User: The target is the molybdopterin synthase sulfur carrier subunit from an unclassified Phenylobacterium: MTTTACAPPRPAGLPSAALHVLFFGKVADQFGRSLHLVIPPQGCPLSAVKSALADLVDGGAQALSASGVRAAVAQELVLDDTAWVRPGQEVAFFSAFSGG

The starting antibody Fv is: VH: EVQLQQSGPELVQPGASVKISCKTSGYAIDEHLTHWVKQSHGKSLEWIGGILDRIKLISYKQSFKDKATLTVDKSSSTAYMELNSLTSEDSAVYYCATESLAYWGQGTLVTVSA VL: DILLTQSPAILSVSPGERVSFSCRASQSVSDELHWFQQRINGSPRLLIEYATNLESGIPSRFSGSGSGTDFTLTINSVESEDIADYYCQQSYQIPLTFGSGTKLEIK

Folding the sequences together gives this model.
Amino acid sequence: MTTTACAPPRPAGLPSAALHVLFFGKVADQFGRSLHLVIPPQGCPLSAVKSALADLVDGGAQALSASGVRAAVAQELVLDDTAWVRPGQEVAFFSAFSGG
Amino acid sequence: EVQLQQSGPELVQPGASVKISCKTSGYAIDEHLTHWVKQSHGKSLEWIGGILDRIKLISYKQSFKDKATLTVDKSSSTAYMELNSLTSEDSAVYYCATESLAYWGQGTLVTVSA
Amino acid sequence: DILLTQSPAILSVSPGERVSFSCRASQSVSDELHWFQQRINGSPRLLIEYATNLESGIPSRFSGSGSGTDFTLTINSVESEDIADYYCQQSYQIPLTFGSGTKLEIK
Repeated sequence: MTTTACAPPRPAGLPSAALHVLFFGKVADQFGRSLHLVIPPQGCPLSAVKSALADLVDGGAQALSASGVRAAVAQELVLDDTAWVRPGQEVAFFSAFSGG
Repeated sequence: EVQLQQSGPELVQPGASVKISCKTSGYAIDEHLTHWVKQSHGKSLEWIGGILDRIKLISYKQSFKDKATLTVDKSSSTAYMELNSLTSEDSAVYYCATESLAYWGQGTLVTVSA
Repeated sequence: DILLTQSPAILSVSPGERVSFSCRASQSVSDELHWFQQRINGSPRLLIEYATNLESGIPSRFSGSGSGTDFTLTINSVESEDIADYYCQQSYQIPLTFGSGTKLEIK
């Protein structure tokens, strides 16, 4: 499901109700090291975050769905995409691979 | 070039603790997972846990949760594993490795004896 | 925990022979199955990642196949330097787990 609630940062201002998203390993090749994503005040599921991120960058969906890609929410590894994410938290995506 | 250099062998008494170091070069240690693996004599490899320090993520296999403590010192590019309350069953070679297990340290032999 | 069962425990072959190592997972691990070599007194060495991808610097005589639960490592023409233990390892689920290993002996 694609939702407008998880939208890219506003071009003219500071992130207001933002989720800090960090990228490590090969995923960072597509997204850079970090970005902020505007999300609803009550939060959203990680699946919505992934959908919004996939829309931001060419190849984003493939990068996030690639074998070995894992996520952590608020310093804890998540087992599936139903994990709830709230503004002010940190979400990290990282690859099980370290490319040479 | 990626390199992981571990501290030397340890001979310790039961009940003691040991802290194994894993000095790394060729990458930013806090931006990559560091794994720790145990290999007892004549047995296969057993994953202990991993740490991604940049986001303070530490994960342990359940059987090691009360045995091992993983830390990273970014300033010295060194990962550490402390093993507490040692018994003879902790005698093994311990390895550190990168997040994809592509690069390994040389191993640290821990021998627990009276 | 995902159990990886390797068979056989020992393979004994002549130089130049083709040899295959089997690894069976207790549940699907998709393509997240990796192969390692460990020579006597050495550290594990990654050979194949994600079932089929040869790691940089590994000789082309090594190849991997399979997905899901059944995986195979193959050495096309065994050389004396291939004497080692071989392990499979899955990264599909925490905790990461390794197979019990297959020892390769050269006659």

Where do they meet?

Expert: The heavy chain covers a strand surface around target F24, A92 and F94. The light chain meets target S67, G68 and R70, and both chains reach F97 in the target's tail. Numbering is sequential along each chain. All structures and binding changes here are computed, not measured.

User: For the first trial, would heavy L33→I + S100→G be a gain or a loss?

Expert: A predicted gain, so both are kept. Heavy 33 still rests on target F94, heavy 100 still grazes target A96 to S98, and light S91 gains contact with target F97. Glycine may ease the tail's fit, but neither substitution can be credited alone.

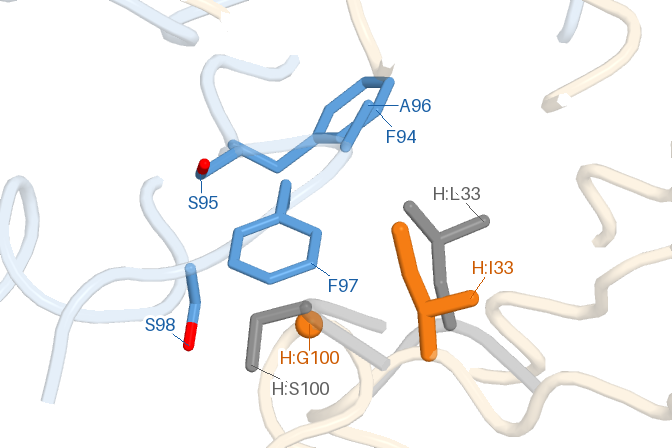
Heavy L33→I + S100→G beside target F94 to S98, with old side chains gray, new ones orange and target residues blue. In every panel, a dashed line is a polar contact in that particular model; the text follows the consensus of the predictions, so the two can differ.

User: Is heavy I55→F a downgrade from the best design so far?

Expert: Yes, a predicted downgrade. Isoleucine touches target F24 and A92, and the ring adds L22, A72, Q75, E90 and V91. However, heavy E31 loses target F24, and heavy R54, despite new hydrogen bonds, comes near the like-charged target R33. The extra bulk may unsettle its neighbours.

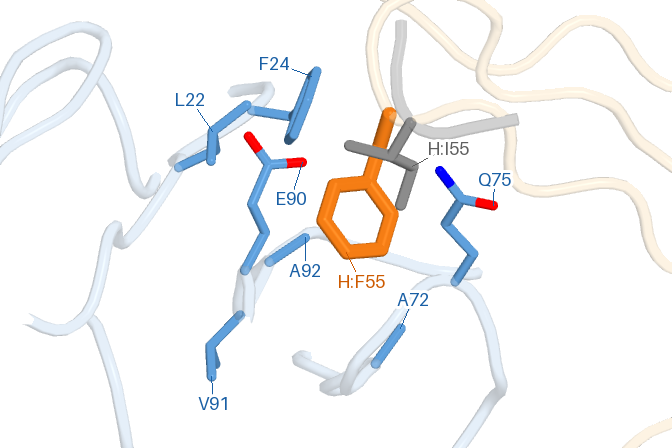
Heavy I55→F among target L22, F24, E90 and A92.

User: After light Y50→S, does the binder attach better?

Expert: No, it is predicted to attach less well. The tyrosine lies against target S67, G68 and F97 and hydrogen-bonds to the F97 backbone. Serine, apparently too short, keeps no lasting contact.

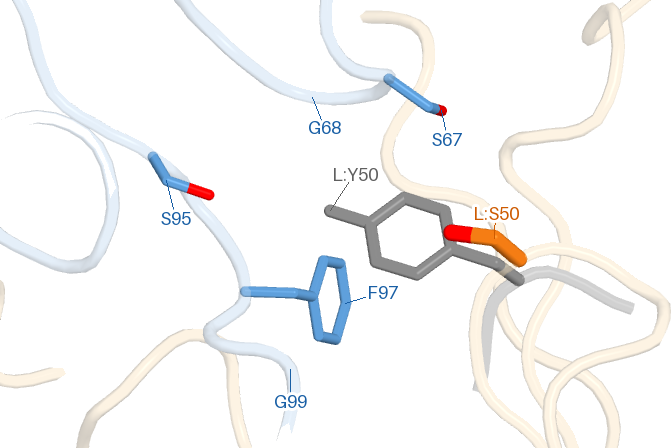
Light Y50→S near target S67, G68 and F97.

User: What's light Y50→H likely to do to binding?

Expert: It is expected to diminish it. Histidine only brushes the target and loses the hydrogen bond. Heavy I33, heavy G100 and light H34 gain tail contacts, but these seem not to replace tyrosine's larger ring and hydroxyl.

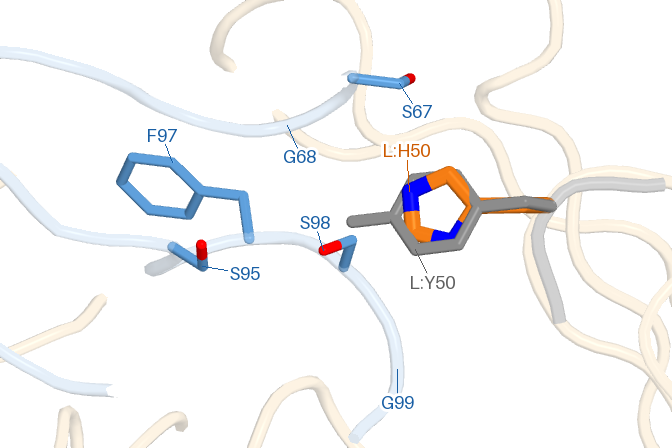
Light Y50→H near target S67, G68 and F97 to G99.

User: Is heavy L52→F a gain or a loss?

Expert: A computed gain, and it is carried forward. Both side chains touch target F24 and F94, and heavy I55 now reaches F94 too. An aromatic ring plausibly fills the space by these two phenylalanines better.

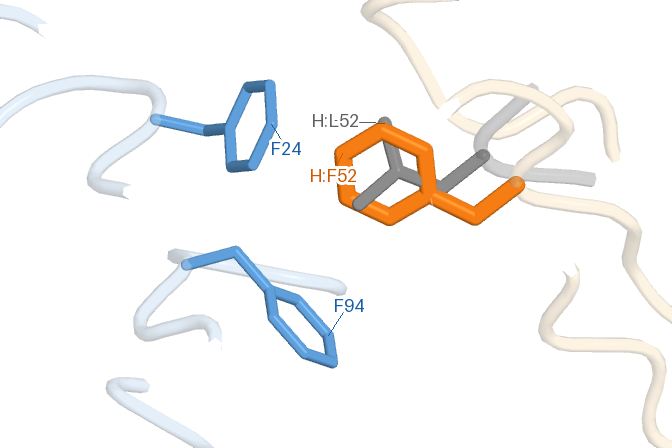
Heavy L52→F with target F24 and F94.

User: Should heavy H35→V + light S91→P count as a downgrade?

Expert: Yes, in the prediction. Valine loses the histidine's contact with target F97, while proline keeps both serine's F97 contact and its backbone hydrogen bond to target R70. Heavy I33, light Y50 and light L96 also lose tail contacts. A looser hold on the tail could be responsible, though the two substitutions cannot be separated.

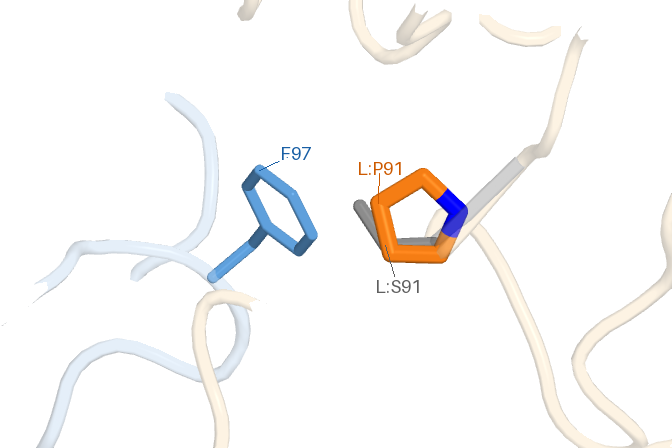
Light S91→P beside target F97.

User: Does light Y92→R make it attach better?

Expert: No, the modelled binding is about as before, so tyrosine stays. Both residues hydrogen-bond to target R70 through their backbone, which probably explains why the side chain matters little.

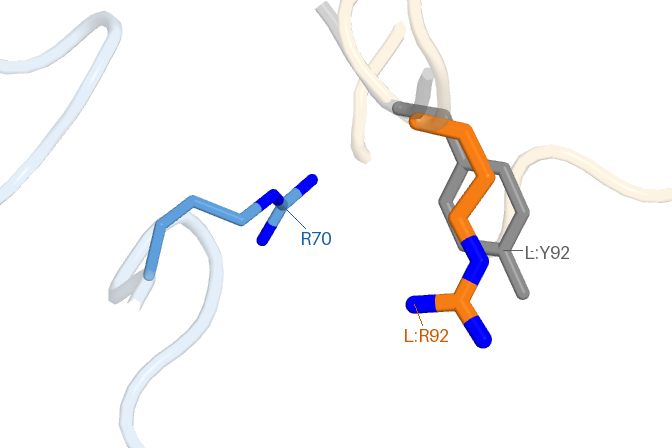
Light Y92→R beside target R70.

User: What is the likely effect of heavy I55→Q?

Expert: It is predicted to weaken binding. Glutamine keeps target A92 and hydrogen-bonds to E90, but gives up F24 and F94. Together with the phenylalanine result, this suggests the spot suits a nonpolar side chain of moderate size.

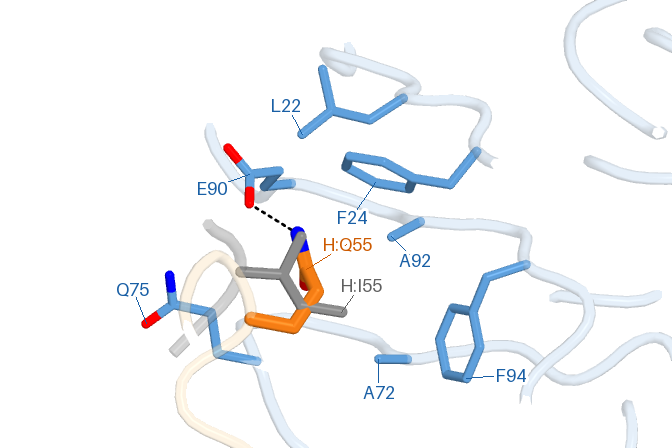
Heavy I55→Q among target F24, E90, A92 and F94.

User: Would heavy E99→N be a gain or a loss?

Expert: Neither one, as predicted, and it is not kept. Glutamate skims the tail, whereas asparagine settles against target G99. Light H34, F36 and L46 gain target F97, while heavy I33, light Y50 and light L96 lose tail contacts, perhaps an even trade.

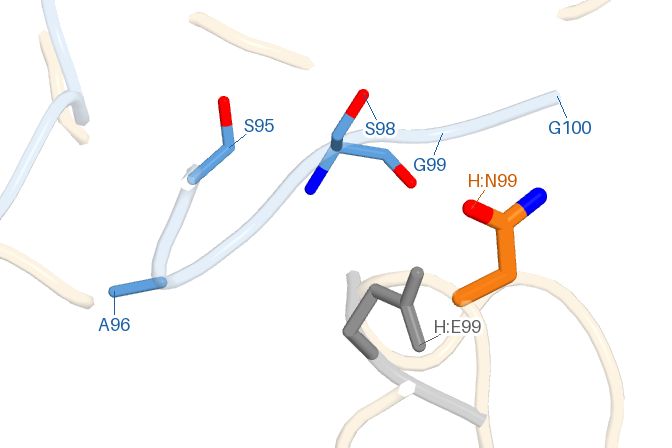
Heavy E99→N near target S95, A96 and S98 to G100.

User: Is light L96→F a downgrade?

Expert: No, a predicted upgrade, giving a new best design so far. Leucine presses on target F97, yet the ring only grazes A96 and F97. Light H34 and L46 gain F97, while heavy I33 loses target A96 and light Y50 loses target S98. The previous trial shows similar shifts without benefit, so the contacts leave this gain unexplained.

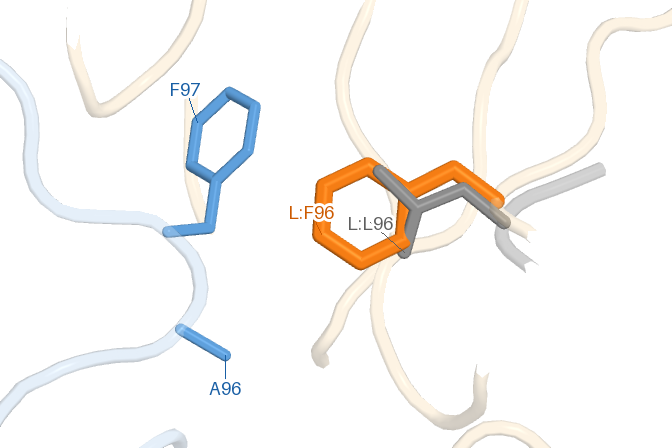
Light L96→F beside target A96 and F97.

User: With heavy E31→G + Y103→V, is attachment better?

Expert: No, it is expected to be poorer. Glycine loses the glutamate's salt bridge to target R33 and most of its contact with F24. Heavy 103 has no stable target contact either way, and target F97 trades light L46 for light F96. The salt bridge is a plausible cause, but is not isolated.

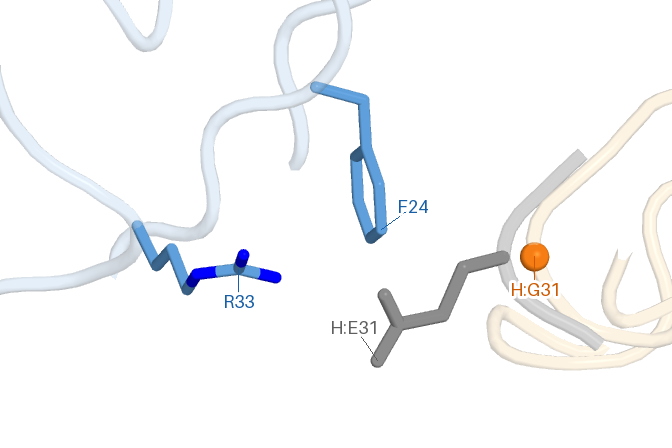
Heavy E31→G near target F24 and R33.

User: What are heavy E31→T + light Y50→S likely to do?

Expert: They are predicted to diminish binding. Threonine forms no salt bridge and scarcely meets target F24, serine again loses the tyrosine's contacts, and light L46 leaves target F97. Since light Y50→S is unfavorable alone, threonine's share is unclear.

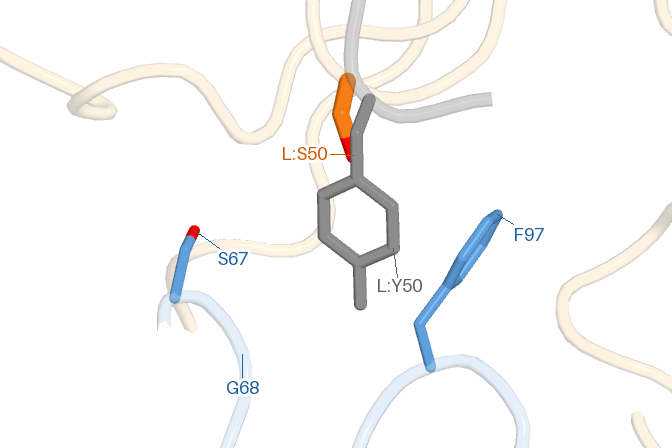
Light Y50→S near target S67, G68 and F97.

User: Is heavy L101→F a gain or a loss?

Expert: A modelled loss. Either residue touches target F97, but with phenylalanine there, light L46 no longer does. The ring may crowd the space around F97.

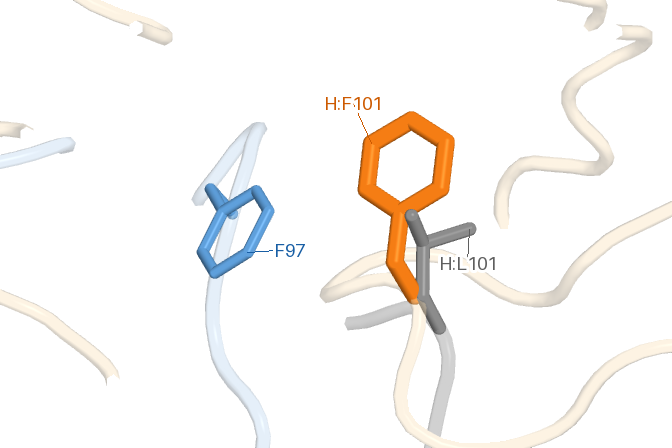
Heavy L101→F against target F97.

User: Would heavy F52→L be a downgrade?

Expert: Yes, a computed downgrade. Leucine still meets target F24 and F94, but heavy I55 loses F94. This mirrors the earlier trial at this position and supports the case for the ring.

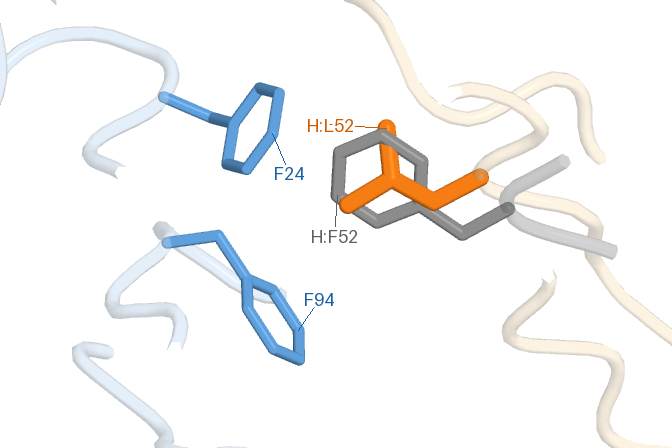
Heavy F52→L with target F24 and F94.

User: Does the binder hold on better after heavy L57→F?

Expert: No, it is predicted to hold far less well. Leucine nestles among target E76, L77 and F94, while phenylalanine keeps only L77. The rigid ring presumably cannot fit the same niche.

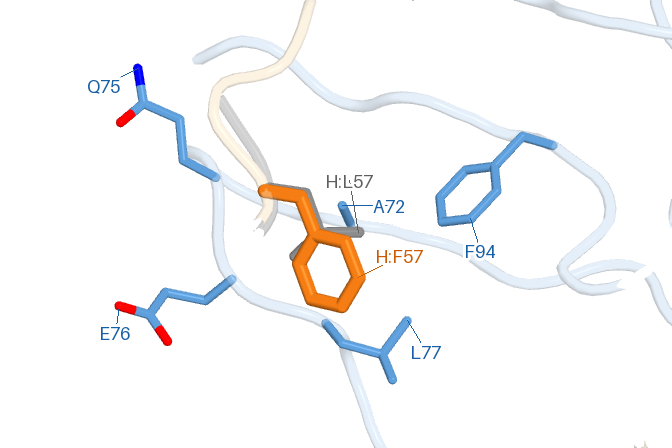
Heavy L57→F near target E76, L77 and F94.

User: How is heavy G100→D likely to affect binding?

Expert: It is expected to reduce it. By now the glycine forms a backbone-to-backbone hydrogen bond with target S98. Aspartate loses that bond and only brushes the tail, perhaps because its size and charge prevent a close approach.

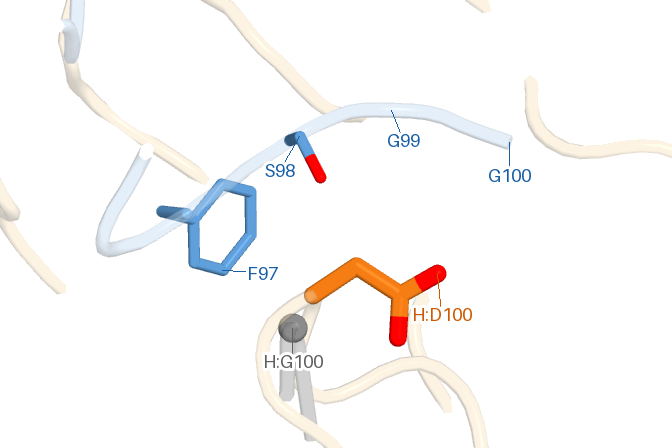
Heavy G100→D beside target F97 to G100.

User: Would light H34→M be a gain or a loss?

Expert: A predicted loss. Histidine sits against target F97, whereas methionine makes no persistent target contact. Light L46 and Y50 also stop pressing on F97, although light F96 gains it and heavy I33 gains target A96. The histidine may help seat that ring.

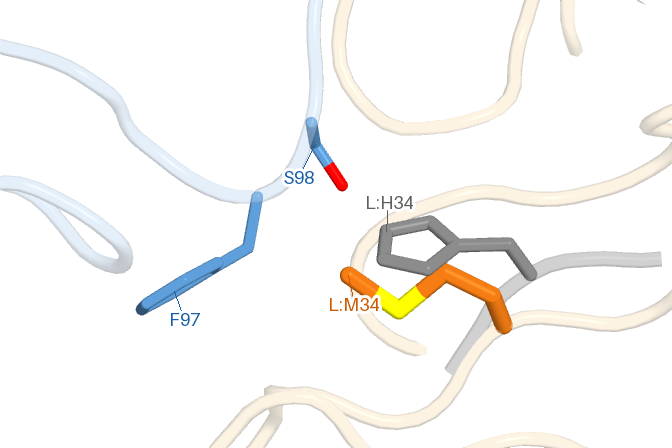
Light H34→M near target F97 and S98.

User: Which design is best overall?

Expert: The one with heavy L33→I + L52→F + S100→G + light L96→F. It is predicted to bind far better than the start, with a confidently modelled interface.

Its sequence is: VH: EVQLQQSGPELVQPGASVKISCKTSGYAIDEHITHWVKQSHGKSLEWIGGIFDRIKLISYKQSFKDKATLTVDKSSSTAYMELNSLTSEDSAVYYCATEGLAYWGQGTLVTVSA VL: DILLTQSPAILSVSPGERVSFSCRASQSVSDELHWFQQRINGSPRLLIEYATNLESGIPSRFSGSGSGTDFTLTINSVESEDIADYYCQQSYQIPFTFGSGTKLEIK

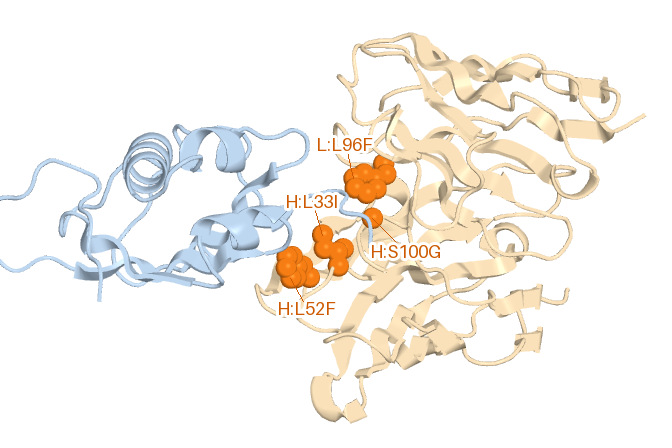
The whole final complex, with the target pale blue, the binder pale orange and side chains that differ from the start as orange spheres.

User: What does this target want from a binder?

Expert: The predictions favor closely fitted nonpolar side chains over target F24 and F94: an aromatic ring at heavy 52, isoleucine at heavy 55 and leucine at heavy 57. Around target F97, they favor light Y50, light H34 and heavy L101, along with light F96, whose role is less clear. Heavy G100 lets the backbone pair with target S98, though its benefit over serine is seen only together with heavy I33.

The best design also keeps salt bridges from heavy E31 to target R33 and from light E32 to target R70, neither tested alone. Light 92 and heavy 99 each tolerate the one substitution tried.

The predictions disfavor phenylalanine at heavy 55, 101 and especially 57, glutamine at heavy 55, aspartate at heavy 100, methionine at light 34 and smaller residues at light 50. Added bulk or extra contacts seem to help only where the side chain fits.